# Sequence changes in a minibinder against a Pandoraea DUF995 protein

## The starting design

The starting design was an 84-residue minibinder that lay with a strand and a helix against its target, a DUF995 domain-containing protein from Pandoraea.

Target sequence: MVYRFAPSLAHPRPHPAMASRRRPGSHAAAAKPLAARKSPKLPKALGALRSLIGLTLLVGPALAYADPMHLSDIKDANGQQLSVDDLRSLMPGAHITNTVPNGSTRKWVNDTNGSLNATSDNKGNIGSGGRSVQVAHATGTWSVNDNGSYCVNLEWRALTENWCRFMFKVGDKYYGVTSLANGAAIATEFSIEK

Starting design: DEKDIYETTIPIYLLDGEVPTLKLKLEITEKEVLEVQRNIQALAQGQKVHIDLHSEDLFLIGDFFQQNGVKRIHLKTKKRKPKQ

Predicted starting complex, target first:
């Protein structure tokens, strides 16, 4: 049974041996292409394309909404950072779904008193040989920091984690990063619904 | 066999912003300690691991490593034992 991770996601493997394997999320196809690879944006020069002028338009939107993996991808997609005032308006009472890059999904509600109860579907262990996937439960707290970050403490059965994220909106999706200065900071996807 | 408490704090070093933290407390036997430590180190290094023991808790650790871009860990085992 194997737990797979994608540390190499953030990984700079020494000699990427051709890393191509970008990894990151392994979406190989996506990450580098990252947006960008082959000249997506200039979609193609498709020589046949006056009619494809319309197609060119179709391609553009899809690229603009690519799912970014890192802060640099959010910036390339013109993501808009949520201000402290935005967060203080949005986060109380919000239903949060947080998707971890390796496939686990966590959910909670930011109770207005600053508390929360979370679950994780723990799908990151699929394929590990464990017989069943067990939903994990945590209690915790949330807050909005004056520096413009959304902060969470989660107390799982054997594990307590604590983090803050600066939040960005890209199209209809939200992303959180731990750093505003490091373009390689991991961008974690959030669904935020009131 | 007698169970010990394995406790650790995993510091994560970031260039800016608040540092994510993780505190782990598992009740494991002395025989299990090395396997658990090896699995946690493998998770931190991005390796595929075969985890049977405490997989539910260790996969939560893997999730934390992934979403926070863990770069280094330092493990300490603390034995806490009640007598019989």
């Amino acid at each position: 049974m194997v737990y797979r991770f994608a540390p190499s996601l953030a990984h700079p493997r020494p000699h990427p041996a051709m890393a191509s394997r970008r990894r990151p999320g392994s979406h190989a196809a996506a990450a580098k292409p990252l947006a960008a690879r082959k000249s997506p944006k200039l979609p193609k020069a498709l020589g046949a394309l006056r009619s494809l002028i319309g197609l060119t338009l179709l391609v553009g939107p899809a690229l603009a909404y690519a799912d970014p993996m890192h802060l640099s991808d959010i910036k390339d997609a013109n993501g808009q950072q949520l201000s402290v005032d935005d967060l203080r308006s949005l986060m109380p009472g919000a239903h949060i779904t947080n998707t971890v890059p390796n496939g686990s999904t966590r959910k909670w509600v930011n109770d207005t008193n600053g508390s929360l109860n979370a679950t994780s579907d723990n799908k990151g262990n699929i394929g590990s040989g464990g017989r069943s996937v067990q939903v994990a439960h945590a209690t915790g707290t949330w807050s909005v920091n004056d520096n413009g970050s959304y902060c969470v403490n989660l107390e799982w059965r054997a594990l307590t984690e604590n983090w803050c994220r600066f939040m960005f909106k890209v199209g209809d999706k939200y992303y959180g990063v731990t750093s505003l200065a490091n373009g390689a900071a991991i961008a974690t996807e959030f669904s935020i619904e009131k | 066999d007698e169970k010990d408490i394995y406790e650790t704090t995993i510091p994560i070093y970031l260039l800016d912003g608040e540092v994510p933290t993780l505190k782990l407390k598992l009740e494991i036997t002395e025989k299990e300690v090395l396997e658990v430590q090896r699995n946690i180190q493998a998770l931190a290094q991005g390796q595929k691991v075969h985890i049977d023991l405490h997989s539910e808790d260790l996969f939560l650790i893997g999730d934390f490593f992934q979403q926070n871009g863990v770069k280094r860990i330092h493990l300490k085992t603390k034995k806490r034992k009640p007598k019989q």

All structures and outcomes here were computed, and none was checked by experiment.

The binder's second strand paired with the target backbone, T21, K23 and K25 hydrogen bonding to target N162, T160 and A158. On the binder's second helix, E56 and D57 formed salt bridges with target R157, L60 rested against target A136 and W156, and D63 and Q67 lay against target V100. In a binder loop, D16 reached target S179.

Each design was made from the best one so far, called the working design, and compared with it. Residues belong to the binder unless marked as the target's.

## Design 1: A42S

A42S left predicted binding about the same and was not kept. Neither alanine nor serine at this position in the first helix held a contact with the target. The pose shifted and D63 gained contacts with target S104, but to no net benefit.

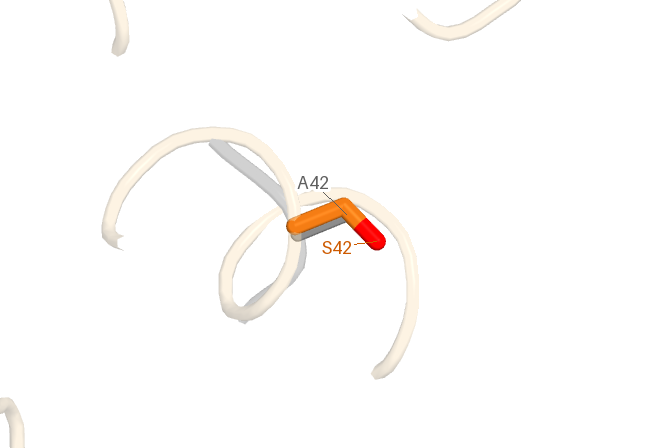
A42S, with the old binder laid onto the new pose and no target residue near enough to draw; close-ups show the old side chain in gray, the new one in orange and target residues in blue. The close-ups each come from a single predicted structure, whose polar contacts are dashed; a bond that most other predictions lack is treated as absent in the text.

## Design 2: F59T

With F59T, predicted binding was stronger, and this became the working design. The phenylalanine, in the second helix, had only grazed target N122 and N125, whereas threonine settled against target N122 and G124. The binder moved, bringing K48 against target I126 and G127 and pairing the V49 backbone with target I126, while I61 left target L159. A smaller side chain may have let this glycine-rich target loop approach more closely.

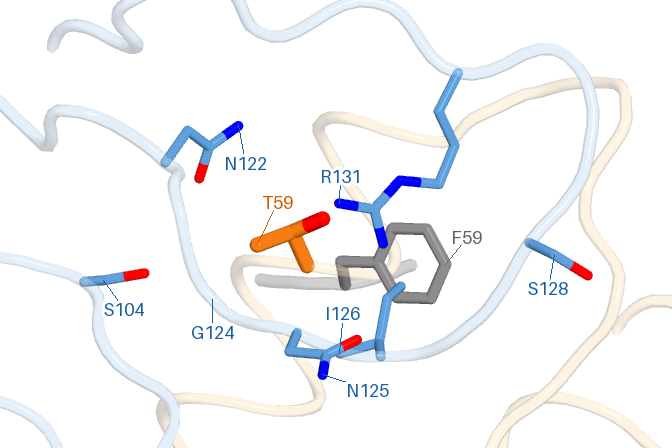
F59T among target residues including N122, G124, N125 and I126.

## Design 3: E18Q/G46R/K48R/L58V

The modelled interface deteriorated with E18Q/G46R/K48R/L58V, and the set was dropped. Position 18 traded a hydrogen bond to target N147 for packing against target C164 and F166. Where K48 had rested on target I126 and G127, arginine merely skimmed that loop, as did R46 and V58. In the shifted pose, V49 and H50 lost their hydrogen bonds to the same loop. That loosening was a plausible cause, though no single change could be blamed.

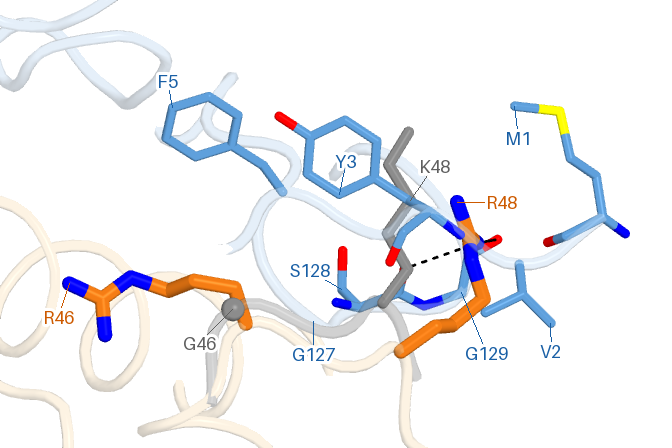
K48R and G46R, with target residues including Y3, F5, G127, S128 and G129.

## Design 4: I73V

I73V weakened predicted binding and was discarded. Neither residue at this third-strand position had a lasting target contact. The pose nevertheless moved: L58, T59 and Q67 gained contacts, while K48 and V49 lost their hold on target I126. Removing a methyl group may have altered the binder's internal packing, but the contacts gave no direct explanation.

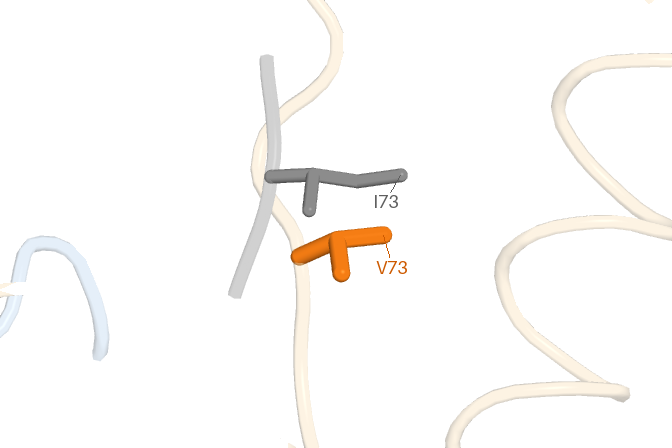
I73V, with no target residue close enough to be drawn.

## Design 5: D16L

Predicted binding was weaker after D16L, so aspartate stayed. It had hydrogen bonded to the backbone of target L180, which a leucine side chain cannot do, and leucine found no other partner. Farther away, V49 and I51 lost backbone bonds to target S128. This suggested that the loop position was better served by a polar group.

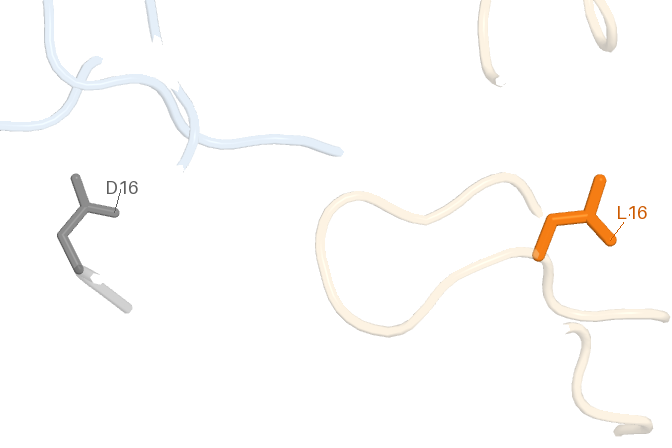
D16L, with the old binder overlaid on the new pose and no target residue within drawing range.

## Design 6: L24K/I51L

L24K/I51L made predicted binding far weaker and was not carried forward. In the second strand, lysine still lay against target L159, but brought a charge to a hydrophobic contact. I51 had touched target I126 and paired with the backbone of target S128 and G130; leucine kept none of this. The salt bridge from E56 to target R157 also disappeared. Either change could have been responsible.

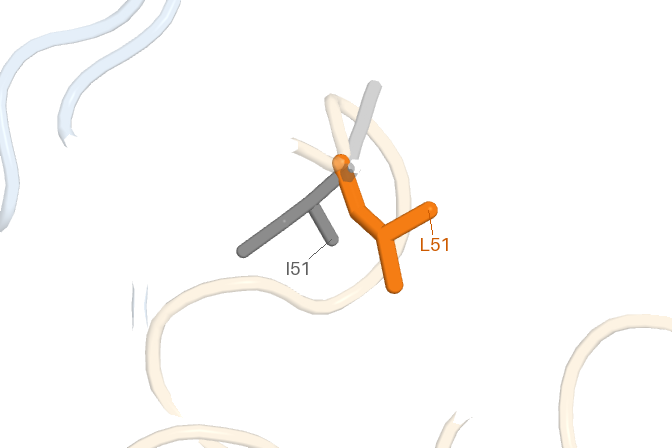
I51L, with the old binder superposed on the new pose and no target residue near enough to show.

## Design 7: I51S/R80Y

The modelled interface improved with I51S/R80Y, and both changes entered the working design. Serine gave up the isoleucine's loop contacts and only brushed target G127, while position 80 had no stable target contact before or after. The gains lay elsewhere: E18 paired with the backbone of target T178, and L24 and L26 closed onto target A158. The contacts of I51 thus appeared dispensable, perhaps because the strand now sat better, although neither change was tried alone.

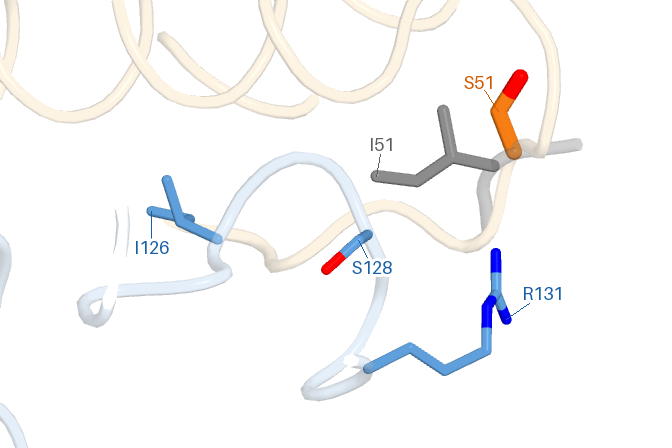
I51S beside target I126, S128 and R131.

## Design 8: D52A/L58F

D52A/L58F made little difference to predicted binding, and the working design stood. Alanine removed a loop salt bridge to target R131, and phenylalanine touched target G127 more lightly than leucine had. New backbone bonds from V49 and S51 to target S128 and G127 may have offset those losses.

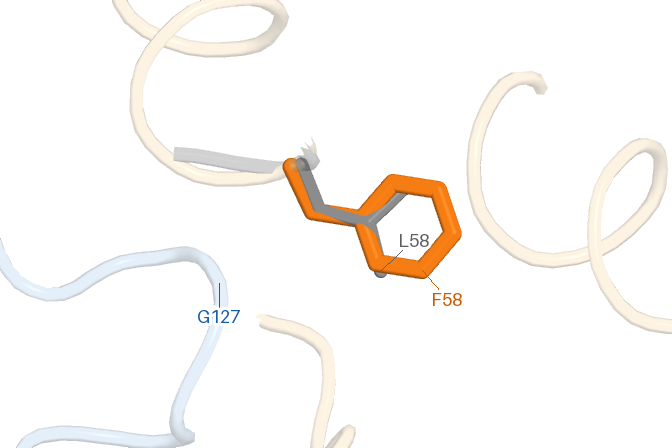
L58F near target G127, with the old binder laid onto the new pose.

## Design 9: D1E/K23T/S55T/F64Y

D1E/K23T/S55T/F64Y gave stronger predicted binding and became the working design. Position 1 stayed free of the target, T23 kept the backbone bond to target T160, and Y64 lay against target E161 as phenylalanine had. Position 55 exchanged packing against target S128 for glancing contact with target I126 and V133.

As the pose shifted, D16 moved its hydrogen bond from target S179 to T178 and nestled against target S179 and N182. Threonine's preference for strands may have helped at position 23, as may a more polar ring beside the target glutamate, but the effects could not be separated.

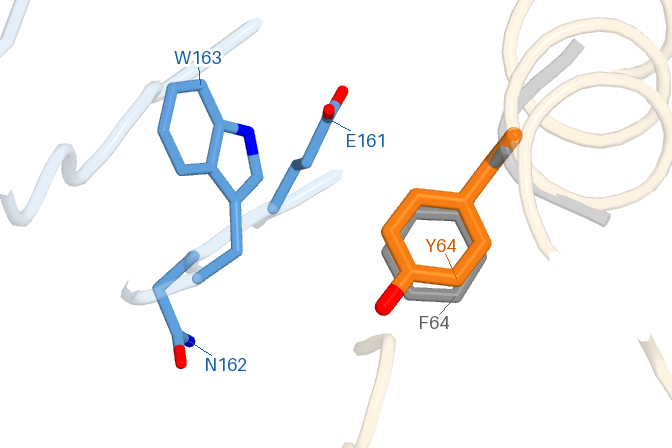
F64Y with target E161, N162 and W163.

## Design 10: T59D/Y64F/Q67E/Y80R

Under T59D/Y64F/Q67E/Y80R the modelled interface deteriorated sharply, and nothing was kept. The reversions at 64 and 80 left those positions' contacts unchanged. D59 gained hydrogen bonds to target I126, G127 and S128. E67 gained a salt bridge to target R106, but also sat close to the like charge of target E161. That repulsion, and the cost of stripping water from new carboxylates, may have outweighed the added bonds.

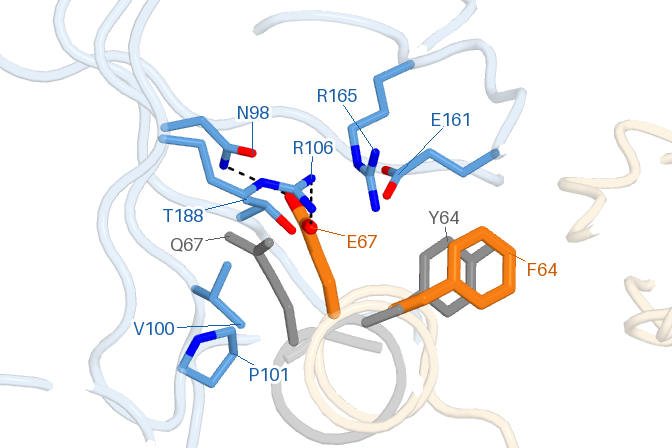
Q67E and Y64F, with target residues including N98, V100, R106, E161 and R165.

## Design 11: V70I/K71L

Predicted binding was much weaker with V70I/K71L, which was set aside. V70, in the loop after the second helix, had leaned on target Y3, and the larger isoleucine lost that contact. Position 71 engaged the target in neither form. The binder shifted, parting E56 from target R157 and D16 from target N182 and A185, so much of the damage may have been indirect.

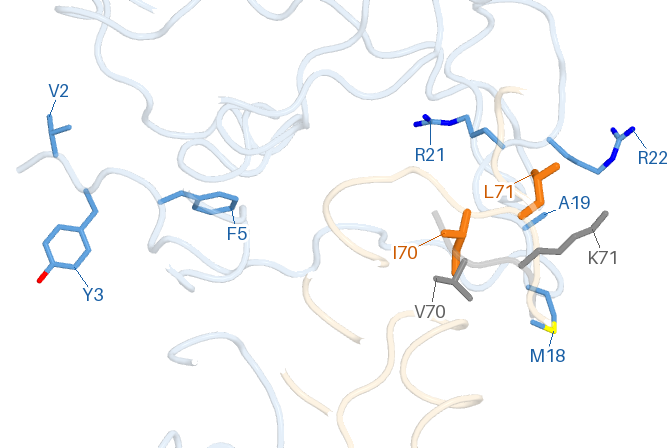
V70I and K71L, with target residues including V2, Y3 and F5.

## Design 12: K25R/D57E

The modelled interface held level with K25R/D57E, and the pair was not adopted. R25 preserved the backbone bond to target A158. E57 preserved the salt bridge to target R157 and added packing against target A158. Both changes conserved charge, which probably explained why they were tolerated.

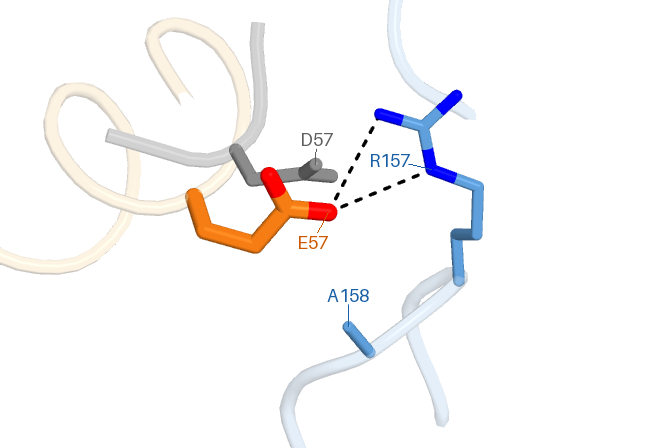
D57E next to target R157 and A158.

## Design 13: L26T/Q67M

L26T/Q67M led to weaker predicted binding and was dropped. The shorter threonine no longer reached target A158 from the second strand. Methionine stayed against target V100 and made a backbone hydrogen bond to target T188, but lacked the amide with which glutamine had bonded to target N98. D63 also lost contacts with target S104. Both the lost packing and the lost polar bonds may have mattered.

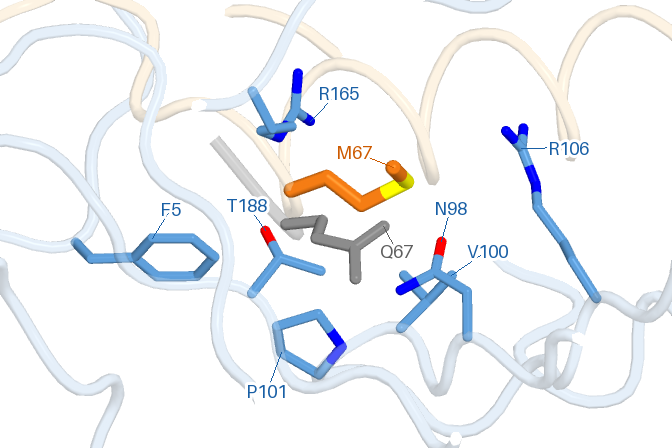
Q67M amid target residues including N98, V100 and T188.

## Design 14: S51N/Q67E

S51N/Q67E weakened predicted binding greatly, leaving the working design in place. Position 51 had no persistent target contact with either residue. Glutamate at 67 remained against target V100 and T188, but hydrogen bonded to target T188 instead of N98, and in the altered pose L60 left target L159. As in design 10, a charge at 67 seemed poorly suited to the site, although it was never isolated.

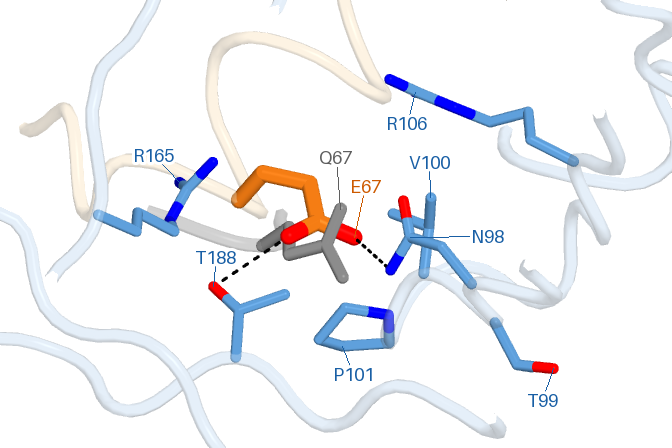
Q67E with target residues including N98, V100, R106 and T188.

## Design 15: D4N/S51T/T55V/T59I

With D4N/S51T/T55V/T59I, the modelled interface deteriorated, and the changes were not retained. Positions 4 and 51 remained out of steady contact. V55 packed against target S128, and I59 added target I126 and V133 to the threonine's partners. However, the pose moved and D16 lost target T178, N182 and A185, while regaining a bond to target S179. The extra hydrophobic contact may have come at the expense of fit elsewhere.

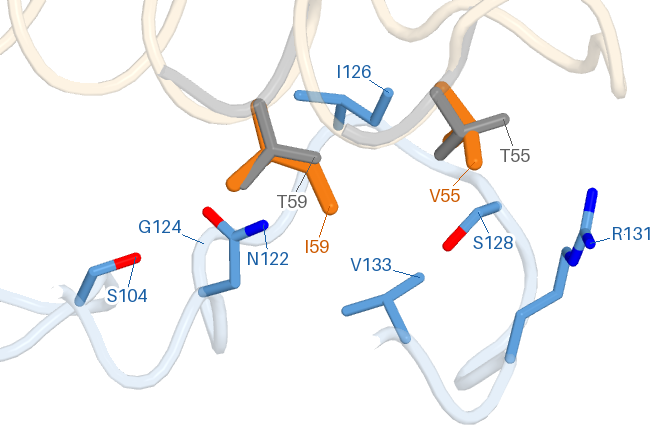
T59I and T55V, with the old binder laid onto the new pose and target residues including N122, I126, S128 and V133.

## The final design

Design 9 was the best overall, with far stronger predicted binding than the start and a confidently modelled interface. It carried D1E/K23T/I51S/S55T/F59T/F64Y/R80Y.

Final sequence: EEKDIYETTIPIYLLDGEVPTLTLKLEITEKEVLEVQRNIQALAQGQKVHSDLHTEDLTLIGDYFQQNGVKRIHLKTKKYKPKQ

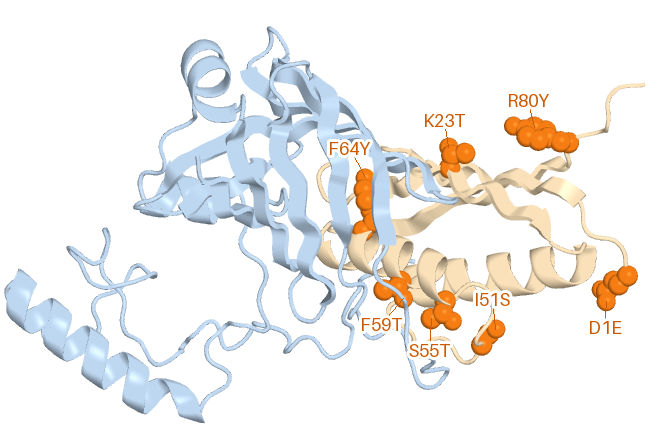
The whole final complex, with the target in pale blue, the binder in pale orange and side chains that differ from the start as orange spheres.

## What this target wants from a binder

The predictions favored a strand paired through positions 23 and 25 with the backbone of target T160 and A158, with leucines at 24 and 26 covering target A158 and L159. Along the helix, they favored acids at 56 and 57 facing target R157, with either aspartate or glutamate at 57, and hydrophobic L60 and I61 against target L159. The best model also had D63 bonded to target S104 and an aromatic ring at 64 against target E161. The only gain traced to a single change was compact threonine in place of phenylalanine at 59, beside target N122 and G124.

Around that core, the models preferred aspartate at 16 near target T178, neutral glutamine at 67 for target N98, valine at 70 against target Y3, and the V49 backbone paired with target I126. They disfavored leucine at 16 and valine at 73. On the less certain evidence of combined changes, they also argued against charges at 24, 59 or 67, and against adding local contacts at the cost of those elsewhere on the interface.